# Shaping a Minibinder for Single-Stranded DNA-Binding Protein

A surface that mixes exposed nonpolar side chains with charged ones poses a chemical problem: a binder must cover the former without stranding the latter away from water. This site on the single-stranded DNA-binding protein of Pseudomonadota presented such a mixture, mostly on β-strands. All structures here were computed, and every effect on binding is a prediction drawn from them rather than a measurement.

Target sequence: MSVNKAILVGNLGADPEIRYMPSGDAIASIRLATTDRYRDKQSGEMKEITEWHRVSFFGRLAEVVKEYTRKGSQVYVEGKIRTRKWQAQDGSDRYSTEIAALTLQLLGGRPSGDRGDSRNERGSQQTGSRHSMGENEIPDDDIPF

Starting 69-residue binder: SEMEEMFEFLMEMSDLVLEVFAEEFKKKGEEVGEAFEEFLEALKKKRRGDPEAAEEAEKAFKKFWEAAS

The predicted pose of the binder on its target:
């Protein structure tokens, strides 16, 4: 018994590609970027590694991709993963890793910020400390730091 | 054409992805599902180097496209 499941959270690197069957069913493909940050133990520097994933969708999931995602959108995907060997025009062997999506969740919801982030820059928290006053006497929260 | 665009689109996908799609096409109808499986089997032969499988895959895809219309 084995498990073949990939779970990814990342951002689309381009708008989805969509094609339709004559029946109206959609098939979609995206390029999804995941970026890891870690500290290189030898140098002490923060490093980033970006991996690109090709993810394909069928039917209902493909429609959601078409309607609600664009370049930059953040999504959660579960699916089956396979690497395929193929030969490029120059004769070299190439390998493509692909994911057949089975689950999709939209994250973030908004590719361009419209929230008043500027009204609260510093990260925010306001919830720093809580008084036990009954109503939410949350101060206006001009807590500087 | 739309048929040729879909053919090229699917040809870039792995056998695994196409197998998942084949299960979905079986749910759409017996004729459509069988035609897609013929296409997938021909494509697998082509990917293994069978020189005649390319024409077989194209013919099977046309049959699939017709059944899905």
């Amino acid at each position: 018994m084995s498990v073949n499941k990939a779970i990814l959270v990342g951002n689309l690197g381009a708008d989805p590609e969509i094609r339709y069957m004559p029946s109206g069913d959609a098939i979609a493909s995206i390029r999804l970027a995941t970026t890891d940050r870690y500290r290189d133990k030898q140098s002490g520097e923060m490093k980033e590694i970006t991996e690109w994933h090709r993810v394909s969708f069928f039917g209902r999931l493909a429609e959601v991709v078409k309607e609600y995602t664009r370049k930059g959108s953040q999504v959660y995907v579960e699916g089956k993963i396979r690497t395929r060997k193929w030969q490029a025009q120059d004769g070299s062997d190439r390998y493509s890793t692909e994911i057949a999506a089975l689950t999709l969740q939209l994250l973030g919801g908004r590719p361009s910020g419209d929230r008043g982030d500027s009204r609260n820059e510093r990260g925010s928290q306001q919830t720093g400390s809580r008084h036990s006053m009954g109503e939410n006497e949350i101060p206006d929260d001009d807590i500087p730091f | 054409s739309e048929m040729e665009e879909m053919f090229e689109f699917l040809m870039e996908m792995s056998d695994l992805v196409l197998e998942v799609f084949a299960e979905e096409f079986k749910k759409k109808g017996e004729e459509v599902g069988e035609a897609f499986e013929e296409f997938l089997e021909a494509l697998k032969k082509k990917r293994r180097g069978d020189p005649e499988a390319a024409e077989e895959a194209e013919k099977a895809f046309k049959k699939f496209w017709e059944a899905a219309s």

In the starting model, the binder's first helix laid Met6 and Phe9 around target Arg19 and Ile27. Its second helix ran from target Arg82 past Ala100 to Phe58, and its fourth met target Met21 and Pro22. Every swap below was made in the binder and compared with the working design, the best obtained up to that point.

## 1. p.Ala68Trp

Predicted binding was stronger with p.Ala68Trp, which entered the working design. Near the end of helix 4, alanine had touched target Pro22 and shared a backbone hydrogen bond with Ser23. Tryptophan spread across target Met21, Pro22, Ser23, Asp25 and Phe58, hydrogen-bonding to Ser23 and Asp25. This wider coverage probably explained the gain. Elsewhere, binder Phe21 reached target Ser56, while binder Phe25 left target Met21.

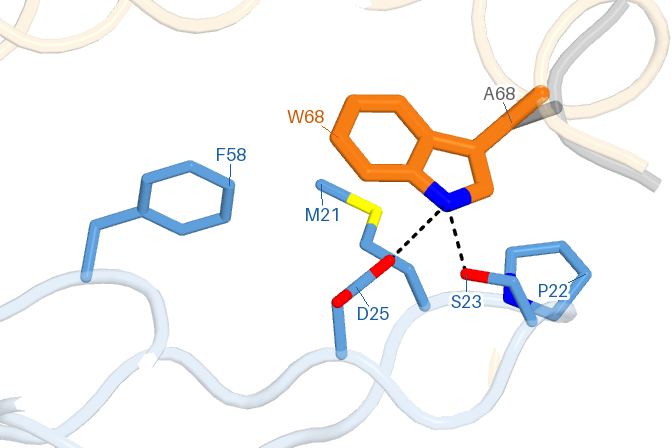
The p.Ala68Trp swap (old side chain gray, new orange) beside target Met21, Pro22, Ser23, Asp25 and Phe58 (blue). Each close-up shows one of several predicted models, with close polar atoms joined by dashes; the discussion ignores those that don't recur across predictions.

## 2. p.Met13Phe

The swap p.Met13Phe made predicted binding much weaker and was discarded. Methionine, in the loop between helices 1 and 2, had rested against target Ser56. With phenylalanine, the binder could not be placed reliably, perhaps because a rigid ring did not fit where a flexible chain had.

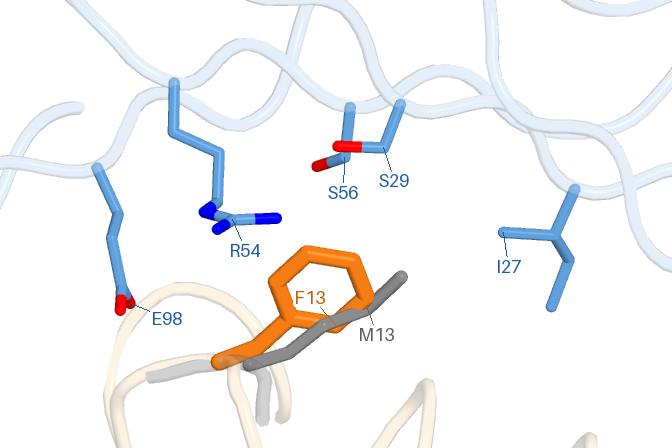
The p.Met13Phe swap near target Ile27, Ser29, Arg54, Ser56 and Glu98.

## 3. p.Glu12Gly

With p.Glu12Gly, predicted binding was about the same, so glutamate stayed. This helix 1 residue gave up a salt bridge to target Arg54, while glycine made a backbone hydrogen bond to target Arg84. The bridge seemed replaceable.

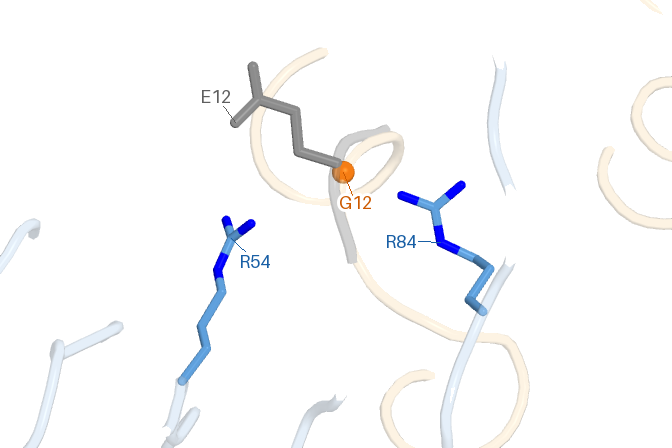
The p.Glu12Gly swap with target Arg54 and Arg84.

## 4. p.Met13Phe + p.Trp68Ala

Combining p.Met13Phe + p.Trp68Ala gave far weaker predicted binding, and neither was kept. The swaps replaced the methionine at target Ser56 and the tryptophan around target Pro22, leaving no dependable binding arrangement. Phe13 alone had caused a large loss, so the pair revealed little about position 68.

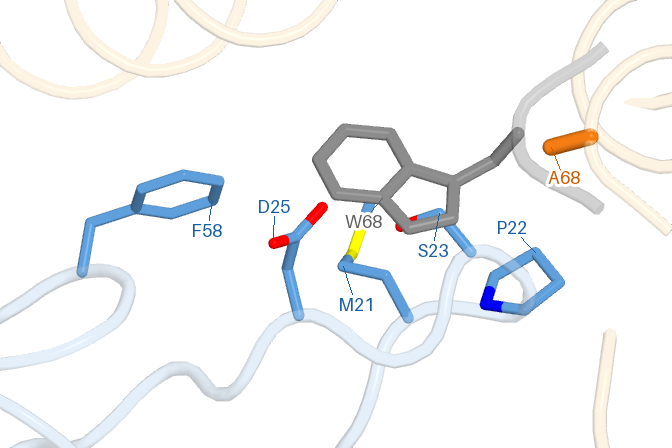
The p.Trp68Ala swap beside target Met21, Pro22, Ser23, Asp25 and Phe58.

## 5. p.Phe25Val

Predicted binding weakened with p.Phe25Val, and the working design was unchanged. The helix 2 phenylalanine had lain against target Phe58; with valine, the binder's placement became uncertain. A short, branched side chain probably could not replace that contact between aromatic rings.

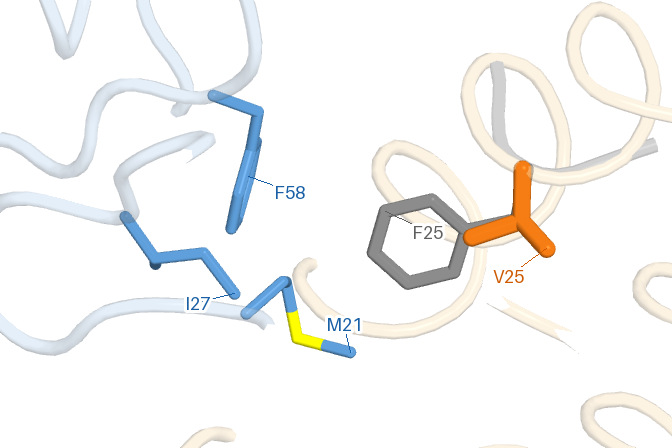
The p.Phe25Val swap near target Met21, Ile27 and Phe58.

## 6. p.Met13Glu

The candidate carrying p.Met13Glu showed much weaker predicted binding and was set aside. No trustworthy complex emerged once glutamate replaced the methionine beside target Ser56. Partly burying a carboxylate near target Glu98 may have been costly.

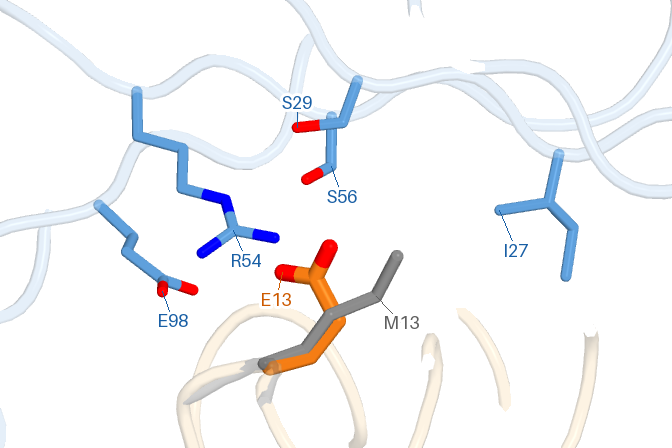
The p.Met13Glu variant laid onto the earlier design's pose, with target Ile27, Ser29, Arg54, Ser56 and Glu98.

## 7. p.Leu16Gly

The swap p.Leu16Gly strengthened predicted binding and joined Trp68 in the working design. Early in helix 2, leucine had leaned on target Ile81 and Arg82. Glycine instead formed a backbone hydrogen bond with Arg82, suggesting that removing the side chain let the main chain approach a polar partner.

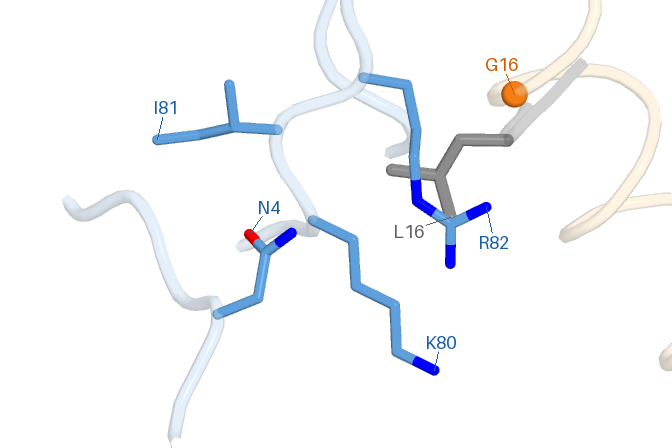
The p.Leu16Gly swap with target Lys80, Ile81 and Arg82.

## 8. p.Trp68Ala

On its own, p.Trp68Ala weakened predicted binding, so tryptophan remained. Its broad contact from target Met21 to Phe58 shrank to one backbone hydrogen bond with Ser23, and binder Phe21 lost target Ser56. The result mirrored the first candidate and supported the value of the large ring in this setting.

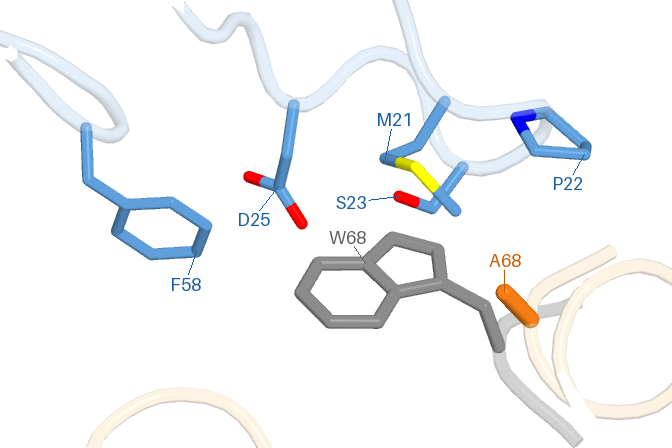
The p.Trp68Ala swap with target Met21, Pro22, Ser23, Asp25 and Phe58.

## 9. p.Met13Phe

Tried alongside Gly16, p.Met13Phe again left predicted binding far weaker and was dropped. Exchanging the methionine at target Ser56 once more left the complex poorly defined. Trimming nearby position 16 had apparently made no room for the ring.

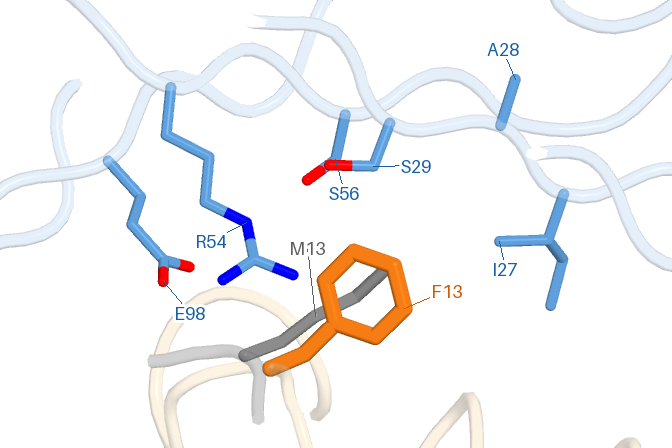
The p.Met13Phe swap near target Ile27, Ala28, Ser29, Arg54, Ser56 and Glu98.

## 10. p.Glu19Arg

Predicted binding hardly moved with p.Glu19Arg, which was not adopted. The helix 2 glutamate had formed a salt bridge with target Arg82, whereas arginine found no lasting partner. Binder Val17 gained contact with Arg82, possibly offsetting the loss.

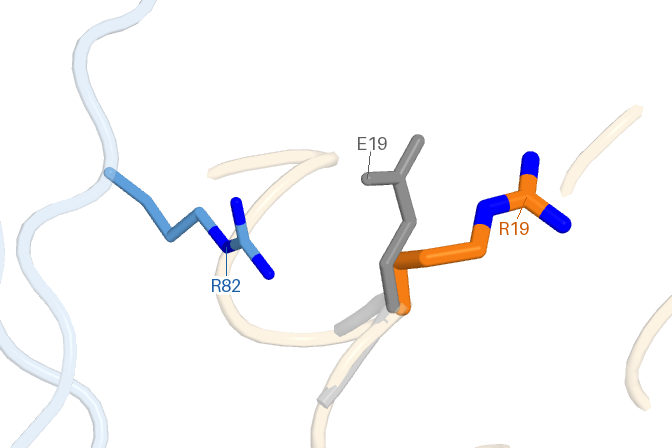
The p.Glu19Arg swap beside target Arg82.

## 11. p.Met13Ile

The swap p.Met13Ile left predicted binding essentially unchanged, and methionine was retained. In place of the contact with target Ser56, isoleucine only grazed Ile27, Ser56 and Glu98. Together with the phenylalanine and glutamate results, this suggested a space suited to a medium-sized, uncharged side chain.

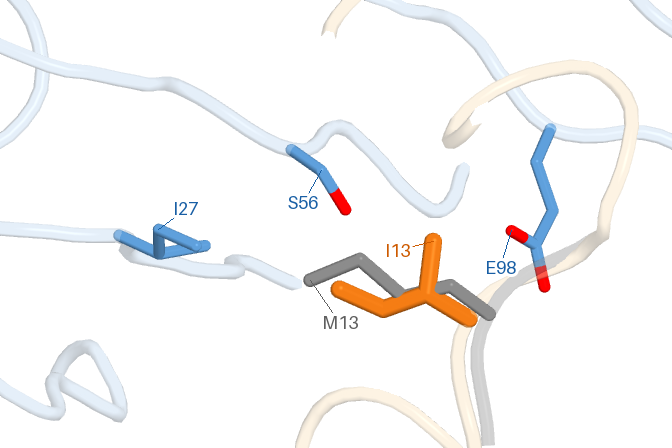
The p.Met13Ile swap with target Ile27, Ser56 and Glu98.

## 12. p.Phe9Leu

With p.Phe9Leu, predicted binding became much weaker, so phenylalanine stayed. From helix 1, its ring had covered target Glu17, Arg19, Ile27, Ala28 and Ser29. The leucine candidate had no convincing docked position. Nonpolar character alone seemed insufficient, and the ring's broad, flat face probably mattered.

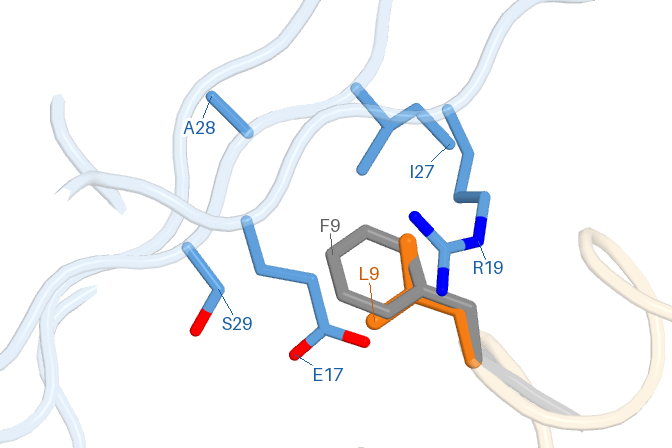
The p.Phe9Leu swap among target Glu17, Arg19, Ile27, Ala28 and Ser29.

## 13. p.Val20Glu + p.Trp68Ala

The pair p.Val20Glu + p.Trp68Ala produced stronger predicted binding, and both swaps were carried forward. In helix 2, valine had touched only target Ala100. Glutamate kept that contact and added salt bridges to target Lys80 and Arg82. Ala68 retained only target Pro22, while binder Met13 lost target Ser56 and binder Phe21 lost target Phe57.

Candidate 8 had differed from this one only in retaining Val20, and its predicted binding was weaker. The gain therefore pointed to Glu20, probably through its pairing with two positive charges. Glu20 was never tested together with Trp68.

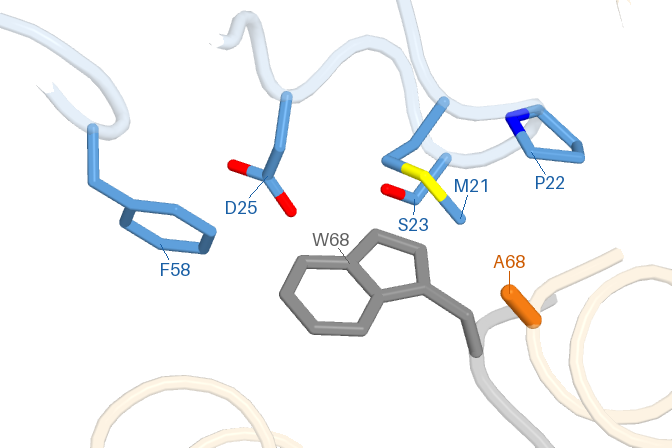
The p.Trp68Ala swap near target Met21, Pro22, Ser23, Asp25 and Phe58.

## 14. p.Glu12Gly

A second test of p.Glu12Gly made no clear difference to predicted binding, and the working design stood. Glutamate had bridged to target Arg54 but also sat near the like charge of target Glu17. Glycine removed both interactions, which may have balanced out, and hydrogen-bonded to Arg54 through its backbone. Binder Phe21 regained target Phe57.

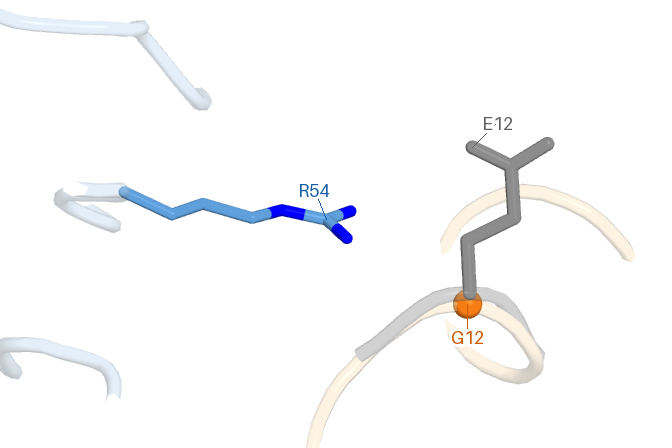
The p.Glu12Gly swap beside target Arg54.

## 15. p.Phe64Val

Predicted binding grew stronger with p.Phe64Val, which was added to the working design. The helix 4 phenylalanine had pressed against target Met21, which valine merely brushed. That local loss did not explain the gain. However, binder Leu10, Phe21 and Lys28 picked up contacts with target Ile27, Phe57 and Asp25, respectively, so the smaller residue may have let the helices settle more closely.

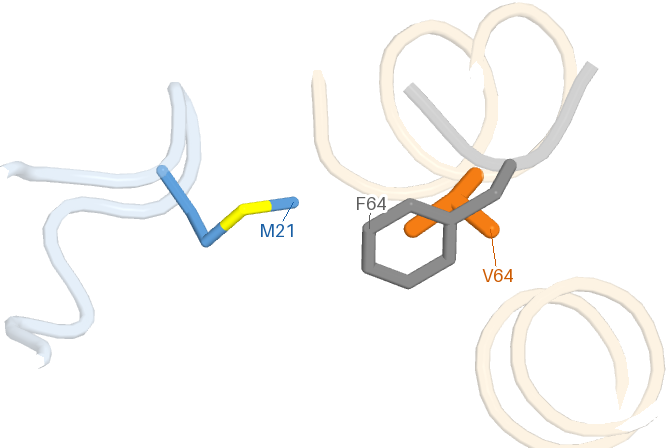
The p.Phe64Val swap beside target Met21.

## 16. p.Met3Glu

After p.Met3Glu, predicted binding was much as before, and the swap was not kept. Neither residue at this early helix 1 position made a persistent target contact, consistent with the lack of effect.

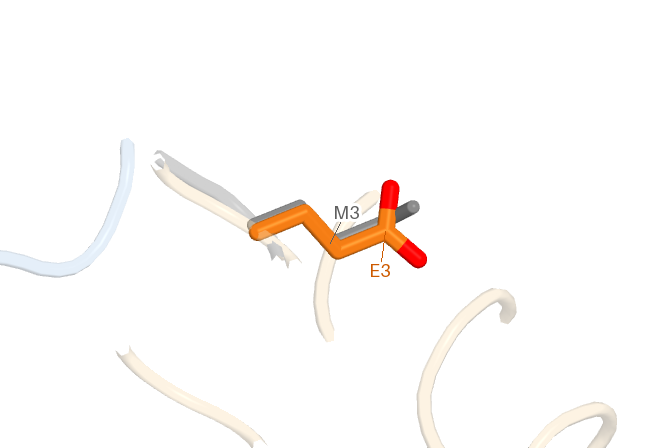
The p.Met3Glu swap, with no target residue close enough to be drawn.

## The resulting design

The best design was candidate 15, carrying p.Leu16Gly + p.Val20Glu + p.Phe64Val, with position 68 back at alanine. Its predicted binding was far stronger than that of the starting binder, and its interface was modeled with confidence.

Final sequence: SEMEEMFEFLMEMSDGVLEEFAEEFKKKGEEVGEAFEEFLEALKKKRRGDPEAAEEAEKAFKKVWEAAS

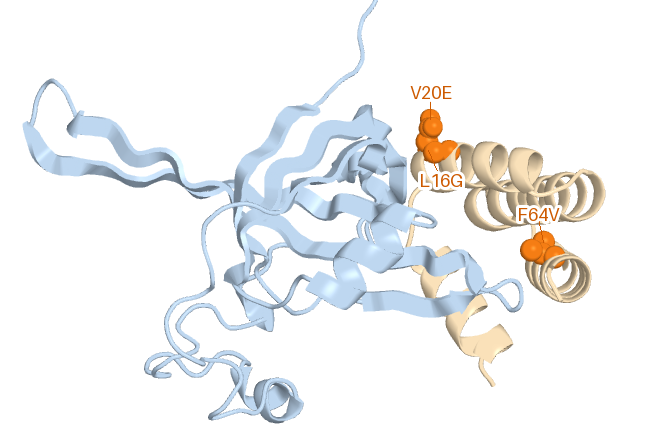
The final complex, with the target pale blue, the binder pale orange and side chains differing from the start as orange spheres.

## What this target wants from a binder

The predictions favored aromatic rings at binder position 9, over the target strands bearing Arg19 and Ile27, and at position 25, against target Phe58. Binder Met6, Phe21 and Trp65 supplied further nonpolar contacts, and Ser14 hydrogen-bonded to target Glu98, although none of these was varied.

Near target Lys80 and Arg82, the models preferred glutamate at binder position 20 and glycine at 16. Beside target Met21, they favored valine over phenylalanine at 64. Tryptophan at 68 helped predicted binding in the Val20 designs, although the best design lacked it. Positions 3, 12 and 19 tolerated the swaps tried, so not every salt bridge counted equally.

The predictions argued against exchanging the rings at 9 and 25 for smaller aliphatic groups, and against an aromatic or acidic residue at 13, where methionine or isoleucine fitted best.